# Shaping an antibody against a helix-turn-helix regulator

A loop histidine sits at the heart of this site on a bacterial helix-turn-helix transcriptional regulator, offering both a flat ring and hydrogen-bonding nitrogens. The binder is an antibody Fv whose two chains meet around it. All structures and binding effects here are computed predictions, not experimental findings.

Target sequence: MKFSEHFAQAVEQHRTAEKLSRQALAAKAGLHQTYIGLIERGRSNPSLDAANAIAEALGMPLSKLVMDAESLRNKGQSAK

Starting design: VH: QVQLQQSGPELVRPGASVKMSCKASGYTSGPLVFHWVKQRPGQALEWIGMILVGDDFKTLNQKFRGKATLNVDKSSNTAYMQLSSLTSEDSAVYYCARFKMGDHYWGQGTTLTVSS VL: DIQMTQSPASLSASVGETVTITCRASENIGEILTWYQQKQGKSPQLLVYNANNLAEGVPSRFSGSGSGTQFSLKINSLQPEDFGGYFCQHLGGSPNTFGGGTKLEVK

Predicted complex (target, then binder):
């Protein structure tokens, strides 16, 4: 599983925990809901600028979102 | 502060194509996104599509597929829209814009006149 | 696709009156609705975002309300500079959709 897929999981988990639709997250980030969907399904590898815009729209620094993606990666490796 | 500067007015014949531009300046951070919007005289605004610089993403309103083509030049922060097979229905003001919740910027518009 | 229905299409009023413009979304869009003012020959100017937040520099006589599918823009005590066009828009969707517009004219 690529790291961008763990990032996608972290984005979806935080978005759903905040009860935001993909449309709402996209509007807050200045992006498009289809693009958010591509990221969350692991079909798009966002630039640092897009990833940061998503983090800000979720109300967190990009470092927090990346840390959560790393935690998801590490749990997947340990569970094997 | 973001400023969106659009290319000048165009007068073209039916059946031709036209390419108009939108240059962003004053951007400091965040992804560069260009939306395109059509407005015929006395009519509502229509969303054409959007293109995201640097992430290889663009999408069009289905109504404009086959009519509009969106491109971007990353080195100059300039978006381009080409309109093909022009008819009188394409005569309008075309805006580029950035839409972010609480933070919206519009270009000044490019007037396209399609006349025989 | 989400459709925005705006009413009325035109409205005549006098300075000092209070007017209300409405938009209806074909689907629940939460609060993701924006209002613009557009003077003839000019680009749209942001009035309200996220249904009820005034943009910076917008006079307090403007207010937005609503959520889900029903939204309103209210203008209290109309001033001469308030006559012109008004549009709603939902954001982040595909397509991003505008209401049909309202032309506010002096009576």
């Amino acid at each position: 599983m690529k790291f961008s897929e763990h990032f996608a999981q972290a984005v979806e988990q935080h978005r759903t925990a905040e009860k935001l639709s993909r449309q709402a997250l996209a509007a807050k980030a200045g992006l498009h809901q289809t693009y958010i969907g591509l990221i969350e399904r692991g079909r798009s590898n966002p630039s640092l600028d897009a990833a940061n815009a998503i983090a800000e729209a979720l109300g967190m620094p990009l470092s927090k979102l990346v840390m959560d993606a790393e935690s998801l990666r590490n749990k997947g490796q340990s569970a094997k | 502060q973001v400023q969106l500067q659009q290319s000048g007015p165009e007068l073209v014949r039916p059946g031709a194509s036209v390419k108009m531009s939108c240059k962003a300046s004053g951007y400091t951070s965040g992804p560069l996104v260009f939306h395109w919007v059509k407005q015929r005289p006395g009519q509502a605004l229509e969303w054409i599509g959007m293109i995201l610089v640097g992430d290889d993403f663009k999408t069009l309103n289905q109504k404009f597929r086959g009519k509009a083509t969106l491109n971007v030049d990353k080195s100059s922060n300039t978006a381009y829209m080409q309109l093909s097979s022009l008819t009188s229905e394409d005569s309008a003001v075309y805006y580029c814009a950035r839409f972010k919740m609480g933070d919206h910027y519009w270009g000044q518009g490019t007037t396209l006149t399609v006349s025989s | 696709d989400i459709q925005m229905t705006q009413s009325p299409a035109s409205l005549s009023a006098s300075v000092g009156e209070t007017v209300t413009i409405t938009c209806r979304a074909s689907e629940n869009i939460g609060e993701i609705l924006t209002w613009y003012q557009q003077k003839q020959g000019k680009s749209p100017q942001l009035l309200v975002y996220n249904a009820n937040n005034l943009a910076e520099g917008v006079p307090s006589r403007f207010s937005g309300s609503g959520s889900g599918t029903q939204f309103s823009l209210k203008i209290n005590s109309l001033q001469p500079e308030d006559f012109g066009g008004y549009f709603c828009q939902h954001l982040g969707g595909s397509p991003n959709t505008f209401g049909g517009g309202t032309k506010l004219e002096v009576k």

Numbering runs sequentially along each chain. Binder residues carry VH or VL, and unprefixed residues, such as that histidine, H32, belong to the target. Each variant is built on, and compared with, the best design so far.

1. VH M50W + VH T59H + VL S94F replaces two residues that rest against H32 and a serine that grazes it. The variant scores far below the starting design, and no reliable bound structure emerges. Three new rings may crowd the histidine.

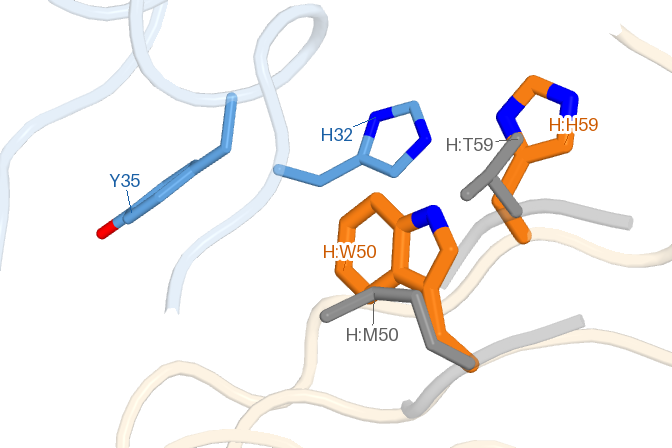
VH M50W + VH T59H near H32 and Y35, with old side chains gray, new ones orange and target residues blue. In every panel, a dashed line is a polar contact in that particular model; a bond that most other predictions lack is treated as absent in the text.

2. VH P31G + VL S94Y removes a proline lying against D49, A50 and A53 and enlarges the same serine. The pair is expected to hurt. The tyrosine reaches H32, but the glycine has no stable contact and VH W47 leaves H32. Lost packing and a looser loop may outweigh the gain.

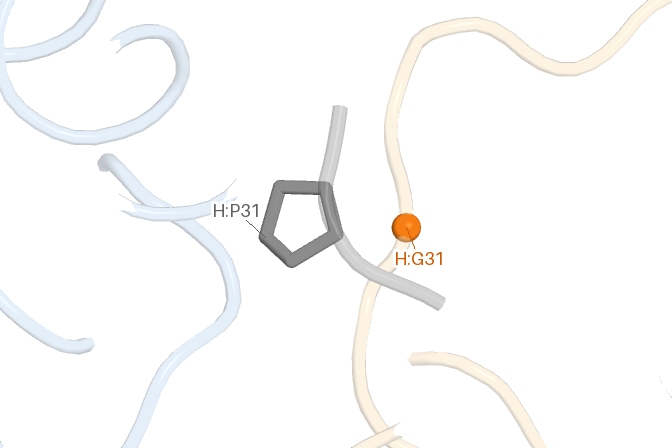
VH P31G, with the old binder overlaid on the new pose and no target residue close enough to draw.

3. VH F57A + VL S94Q changes that serine again and strips away a ring that spans H32, T34, Y35 and L38. Predicted binding falls sharply, with no dependable pose. Alanine is probably too small to cover this largely nonpolar patch.

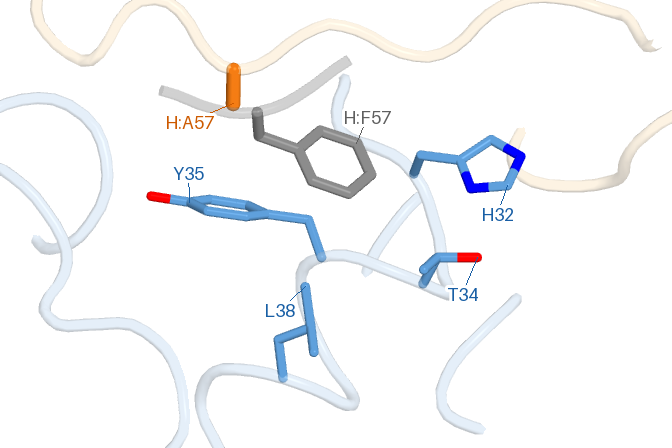
VH F57A beside H32, T34, Y35 and L38.

4. VH F57P + VL G93R replaces the same ring and a glycine whose backbone hydrogen-bonds to H32. This is predicted to be very harmful, and the binder's placement becomes uncertain. Losing the ring or distorting either loop could be responsible.

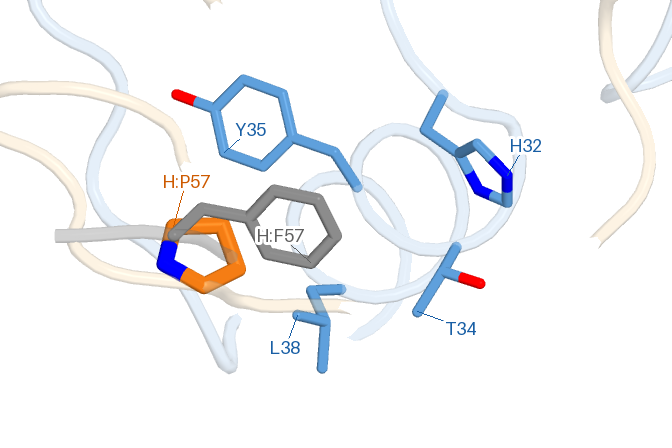
VH F57P facing H32, T34, Y35 and L38.

5. VH F99G + VL G30E + VL N96Y changes a phenylalanine that only brushes target G30 and two residues without stable contacts. The variant scores above the starting design and is carried forward. VL E30 hydrogen-bonds to S21, while VL Y96 lies against H32 and bonds to Q33. VH L32 also takes over from VH P31 at D49 and A50. The new VL contacts plausibly help, though no substitution is tested alone.

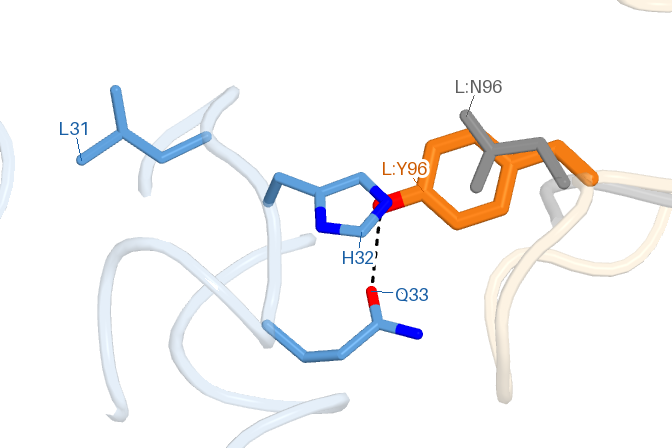
VL N96Y with target L31, H32 and Q33.

6. VH M101Y + VL P95V swaps a methionine that touches A27 and K28, with a backbone bond to A27, and a proline with no lasting contact. The pair is predicted to boost binding, and both are kept. The tyrosine covers the same residues, the valine stays out of contact, and VL H90 and VL G93 gain hydrogen bonds to Q23. A better-seated VL loop may contribute.

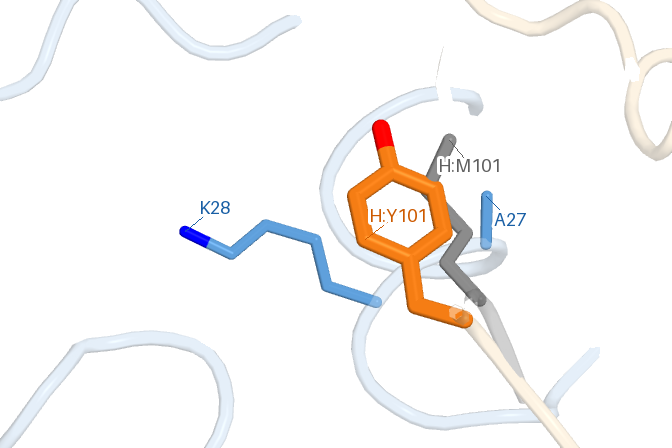
VH M101Y next to A27 and K28.

7. VH L32S + VL G93S alters a leucine nestled against target L31, D49 and A50, and the glycine whose backbone now bonds to Q23 and H32. It scores far below the best design so far. Neither serine keeps those interactions, and VL H90 loses Q23. Lost nonpolar packing and lost hydrogen bonds may both matter.

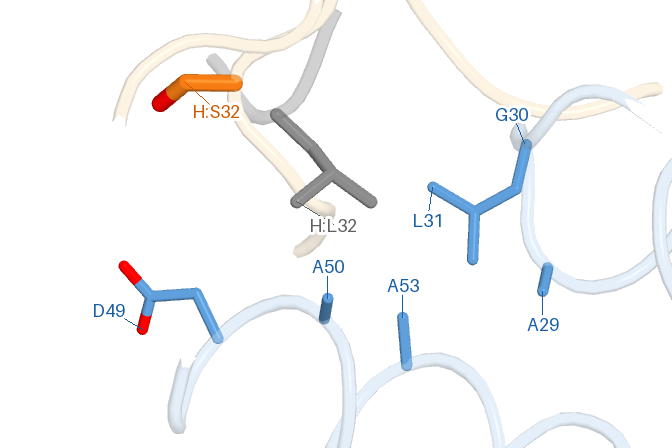
VH L32S near target L31, D49, A50 and A53.

8. VH D103L + VL E31T removes two acidic side chains, neither in steady contact with the target. The change is predicted to be harmless but brings no gain, so it is dropped. Neither new residue engages, which may explain the tie, while VH P31 replaces VH L32 against D49 and A50.

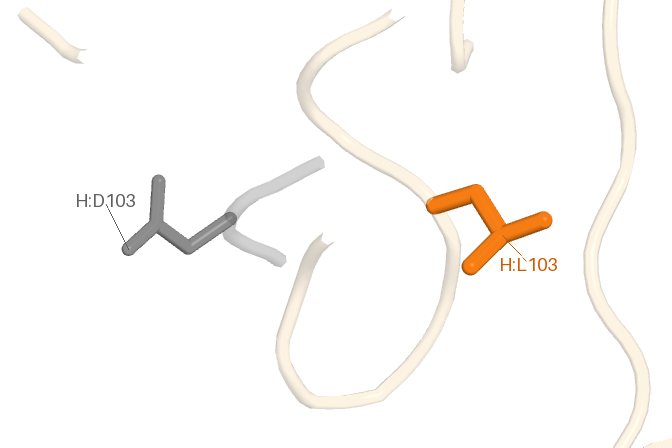
VH D103L, with the old binder overlaid on the new pose and no target residue within drawing range.

9. VH L32T + VH F57L + VL G93Q changes the leucine at D49 and A50, the ring over Y35 and the glycine bonded to Q23 and H32. Together they are expected to hurt badly. No trustworthy pose results, perhaps because several parts of the interface are disturbed at once.

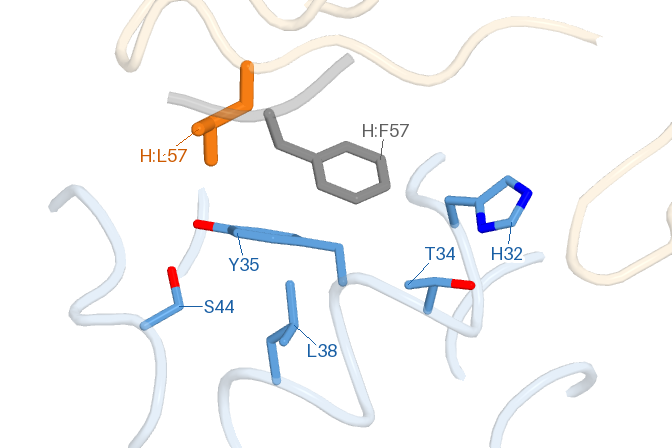
VH F57L near H32, T34, Y35 and L38, with the variant overlaid on the earlier design's pose.

10. VH M50F + VH F57G + VH Y101H replaces the methionine against target L31 and H32, the ring over Y35 and the tyrosine on A27 and K28. Predicted binding is greatly diminished, and the complex cannot be placed reliably. Glycine presumably leaves the Y35 patch bare, though the other substitutions may add to the cost.

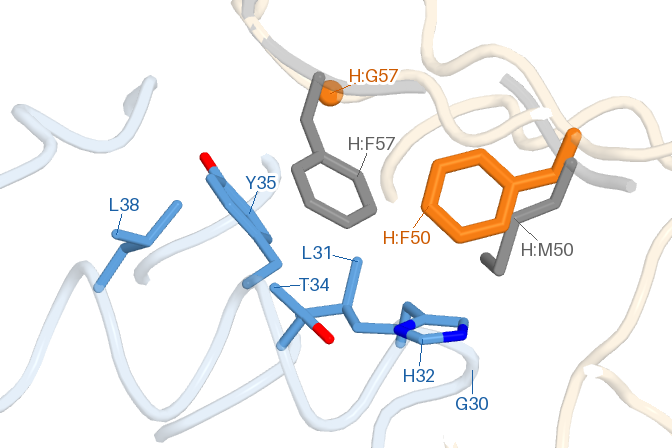
VH F57G + VH M50F around target L31, H32, T34, Y35 and L38.

11. VH L32Y + VH Y101E + VL G93Y enlarges the leucine by A50 and the glycine by H32, and makes the residue on A27 and K28 acidic. The variant scores far below the best design so far. With no convincing structure to inspect, crowding by the new tyrosines is only a guess.

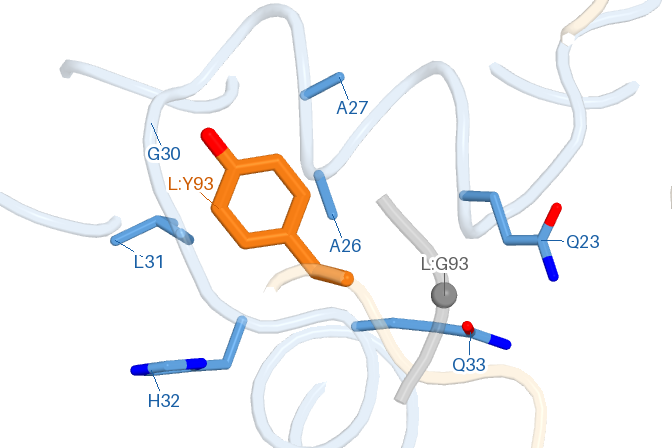
VL G93Y among target residues including Q23, A27, H32 and Q33.

12. VH P31I + VH V33S + VH D103L changes a valine that skims target G30 and two residues currently without stable contacts. The trio is predicted to be helpful and becomes the best design so far. No new contact appears, and VH L32 even loses target L31, so the contacts do not explain the gain.

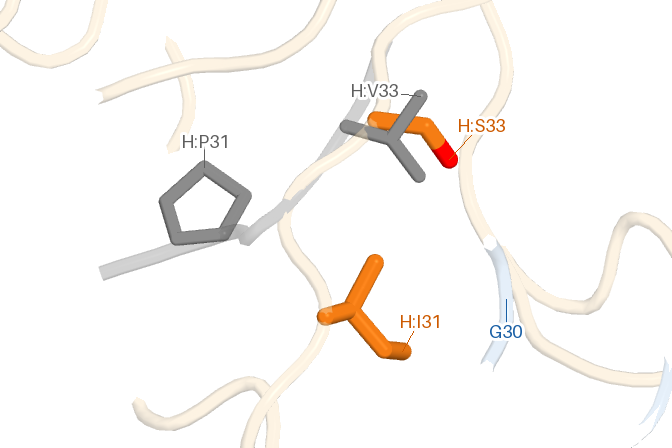
VH V33S + VH P31I with target G30.

13. VH L52Y + VH Y101F + VL S94E alters a leucine on target L31 and Y35, the tyrosine on A27 and K28 (its backbone now bonded to A27), and a serine whose backbone bonds to H32. A large loss of binding is predicted. VH Y52 adds a bond to the H32 backbone and VL E94 keeps the serine's bond, but VH F101 almost disengages and VL E30 loses S21. The bulkier VH Y52 may shift the fit.

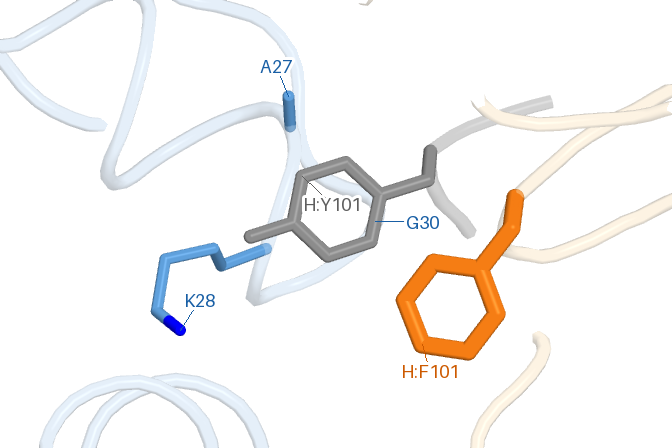
VH Y101F beside target A27, K28 and G30.

14. VH G30Y + VH F57M + VH Y101D replaces a glycine grazing A53, the ring over Y35 and the tyrosine on A27 and K28. This is expected to hurt. VH Y30 finds no stable partner, VH D101 keeps only the backbone bond, and VH M57 reaches T34 and Y35 but misses H32 and L38. Methionine seems only a partial stand-in for the ring.

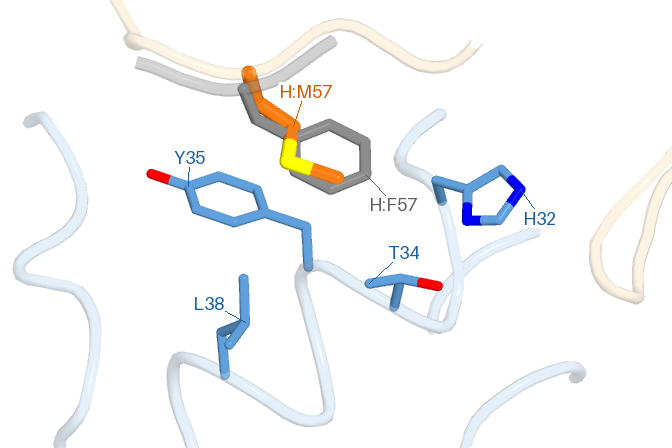
VH F57M with H32, T34, Y35 and L38.

15. VL G93D + VL S94R puts opposite charges on neighbors that both bond to H32 through their backbones. Predicted binding is about unchanged, and the pair is not kept. The arginine retains its bond, the aspartate does not, and VH K100 gains a salt bridge to E56. These shifts may offset each other, and VL G93 appears replaceable in this setting.

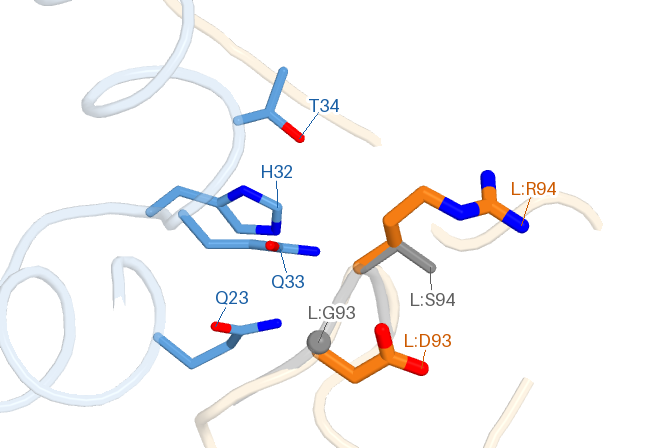
VL S94R + VL G93D near Q23, H32, Q33 and T34.

16. VH L32I + VH G54A + VH F57N changes the leucine on D49 and A50, a glycine brushing S47 and the ring over Y35. The result scores far below the best design so far. Isoleucine preserves the leucine's contacts and alanine remains peripheral, but asparagine holds only Y35. That points to the missing ring as the likeliest cause.

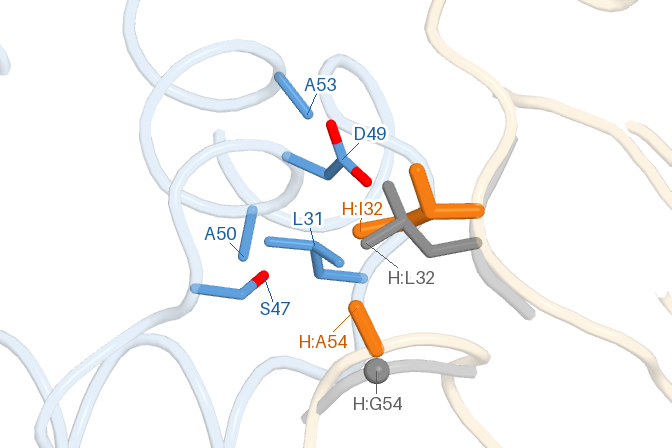
VH L32I + VH G54A near target L31, S47, D49, A50 and A53.

17. VH I31V + VH Y101G + VL I32V trims a residue with no steady contact, the tyrosine on A27 and K28, and an isoleucine on Q23 and A24. The variant scores level with the best design so far and is set aside. VL V32 keeps its packing, VH G101 keeps the backbone bond to A27, and VH K100 pairs with E56. The backbone bond may matter more here than the tyrosine ring.

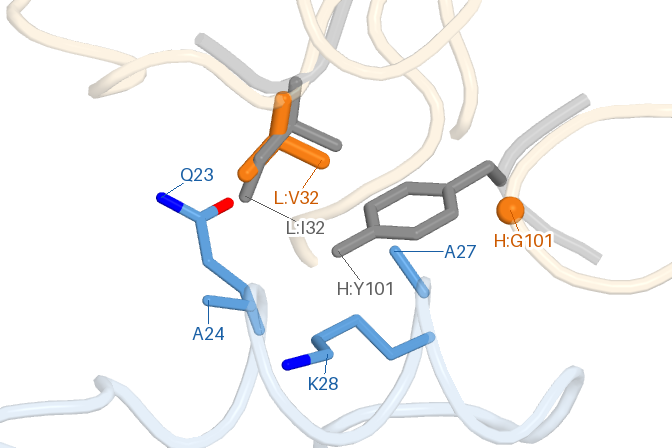
VL I32V + VH Y101G along Q23, A24, A27 and K28.

18. VH G30I + VH D55K + VL Y96L replaces the glycine near A53, an aspartate hydrogen-bonded to Y35 and S47, and the tyrosine that rests on H32 and now bonds to the backbone of target L31. The combination is predicted to diminish binding. VH I30 gains packing against A53 and E56, but VH K55 trades the aspartate's bonds for one to the N45 backbone, and VL L96 loses contact. The lost interactions probably outweigh the new ones.

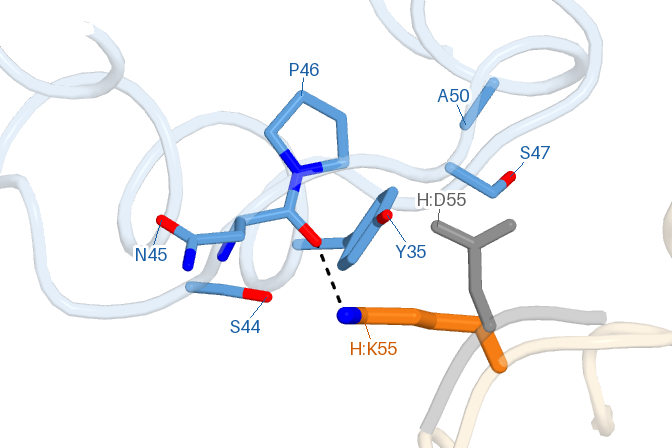
VH D55K near Y35, N45, P46 and S47.

The best design overall is variant 12, whose predicted binding is far better than the start's. It carries VH P31I + VH V33S + VH F99G + VH M101Y + VH D103L and VL G30E + VL P95V + VL N96Y.

Final design: VH: QVQLQQSGPELVRPGASVKMSCKASGYTSGILSFHWVKQRPGQALEWIGMILVGDDFKTLNQKFRGKATLNVDKSSNTAYMQLSSLTSEDSAVYYCARGKYGLHYWGQGTTLTVSS VL: DIQMTQSPASLSASVGETVTITCRASENIEEILTWYQQKQGKSPQLLVYNANNLAEGVPSRFSGSGSGTQFSLKINSLQPEDFGGYFCQHLGGSVYTFGGGTKLEVK

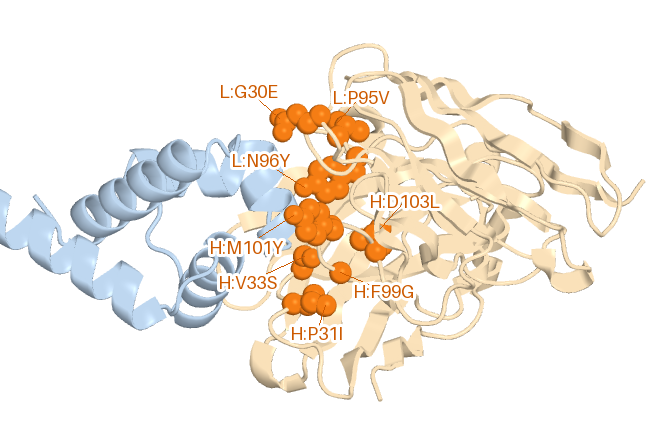
The final complex, with the target pale blue, the binder pale orange and side chains that differ from the start as orange spheres.

The predictions favor a binder that surrounds H32 and covers the neighboring T34, Y35 and L38. A broad nonpolar ring at VH F57 is the clearest preference: every variant replacing it scores lower, although each includes other substitutions. VH M50, VH L52 and VH T59 supply modestly sized packing groups nearby, while VL Y96 offers both a ring and a hydrogen bond.

Around that center, the models favor a short hydrogen-bond acceptor at VH D55 for Y35 and S47, an aliphatic side chain at VH L32 by A50, and a polar reach from VL E30 to S21 and Q23. Some contacts allow latitude: predicted binding holds with glycine in place of VH Y101 or arginine in place of VL S94, each keeping its backbone bond. The changes to avoid, judging from combined substitutions, are removing the VH F57 ring, forcing aromatics onto VH M50 or VH L52, making VH L32 small and polar, and giving up the hydrogen bonds of VH D55 and VL Y96.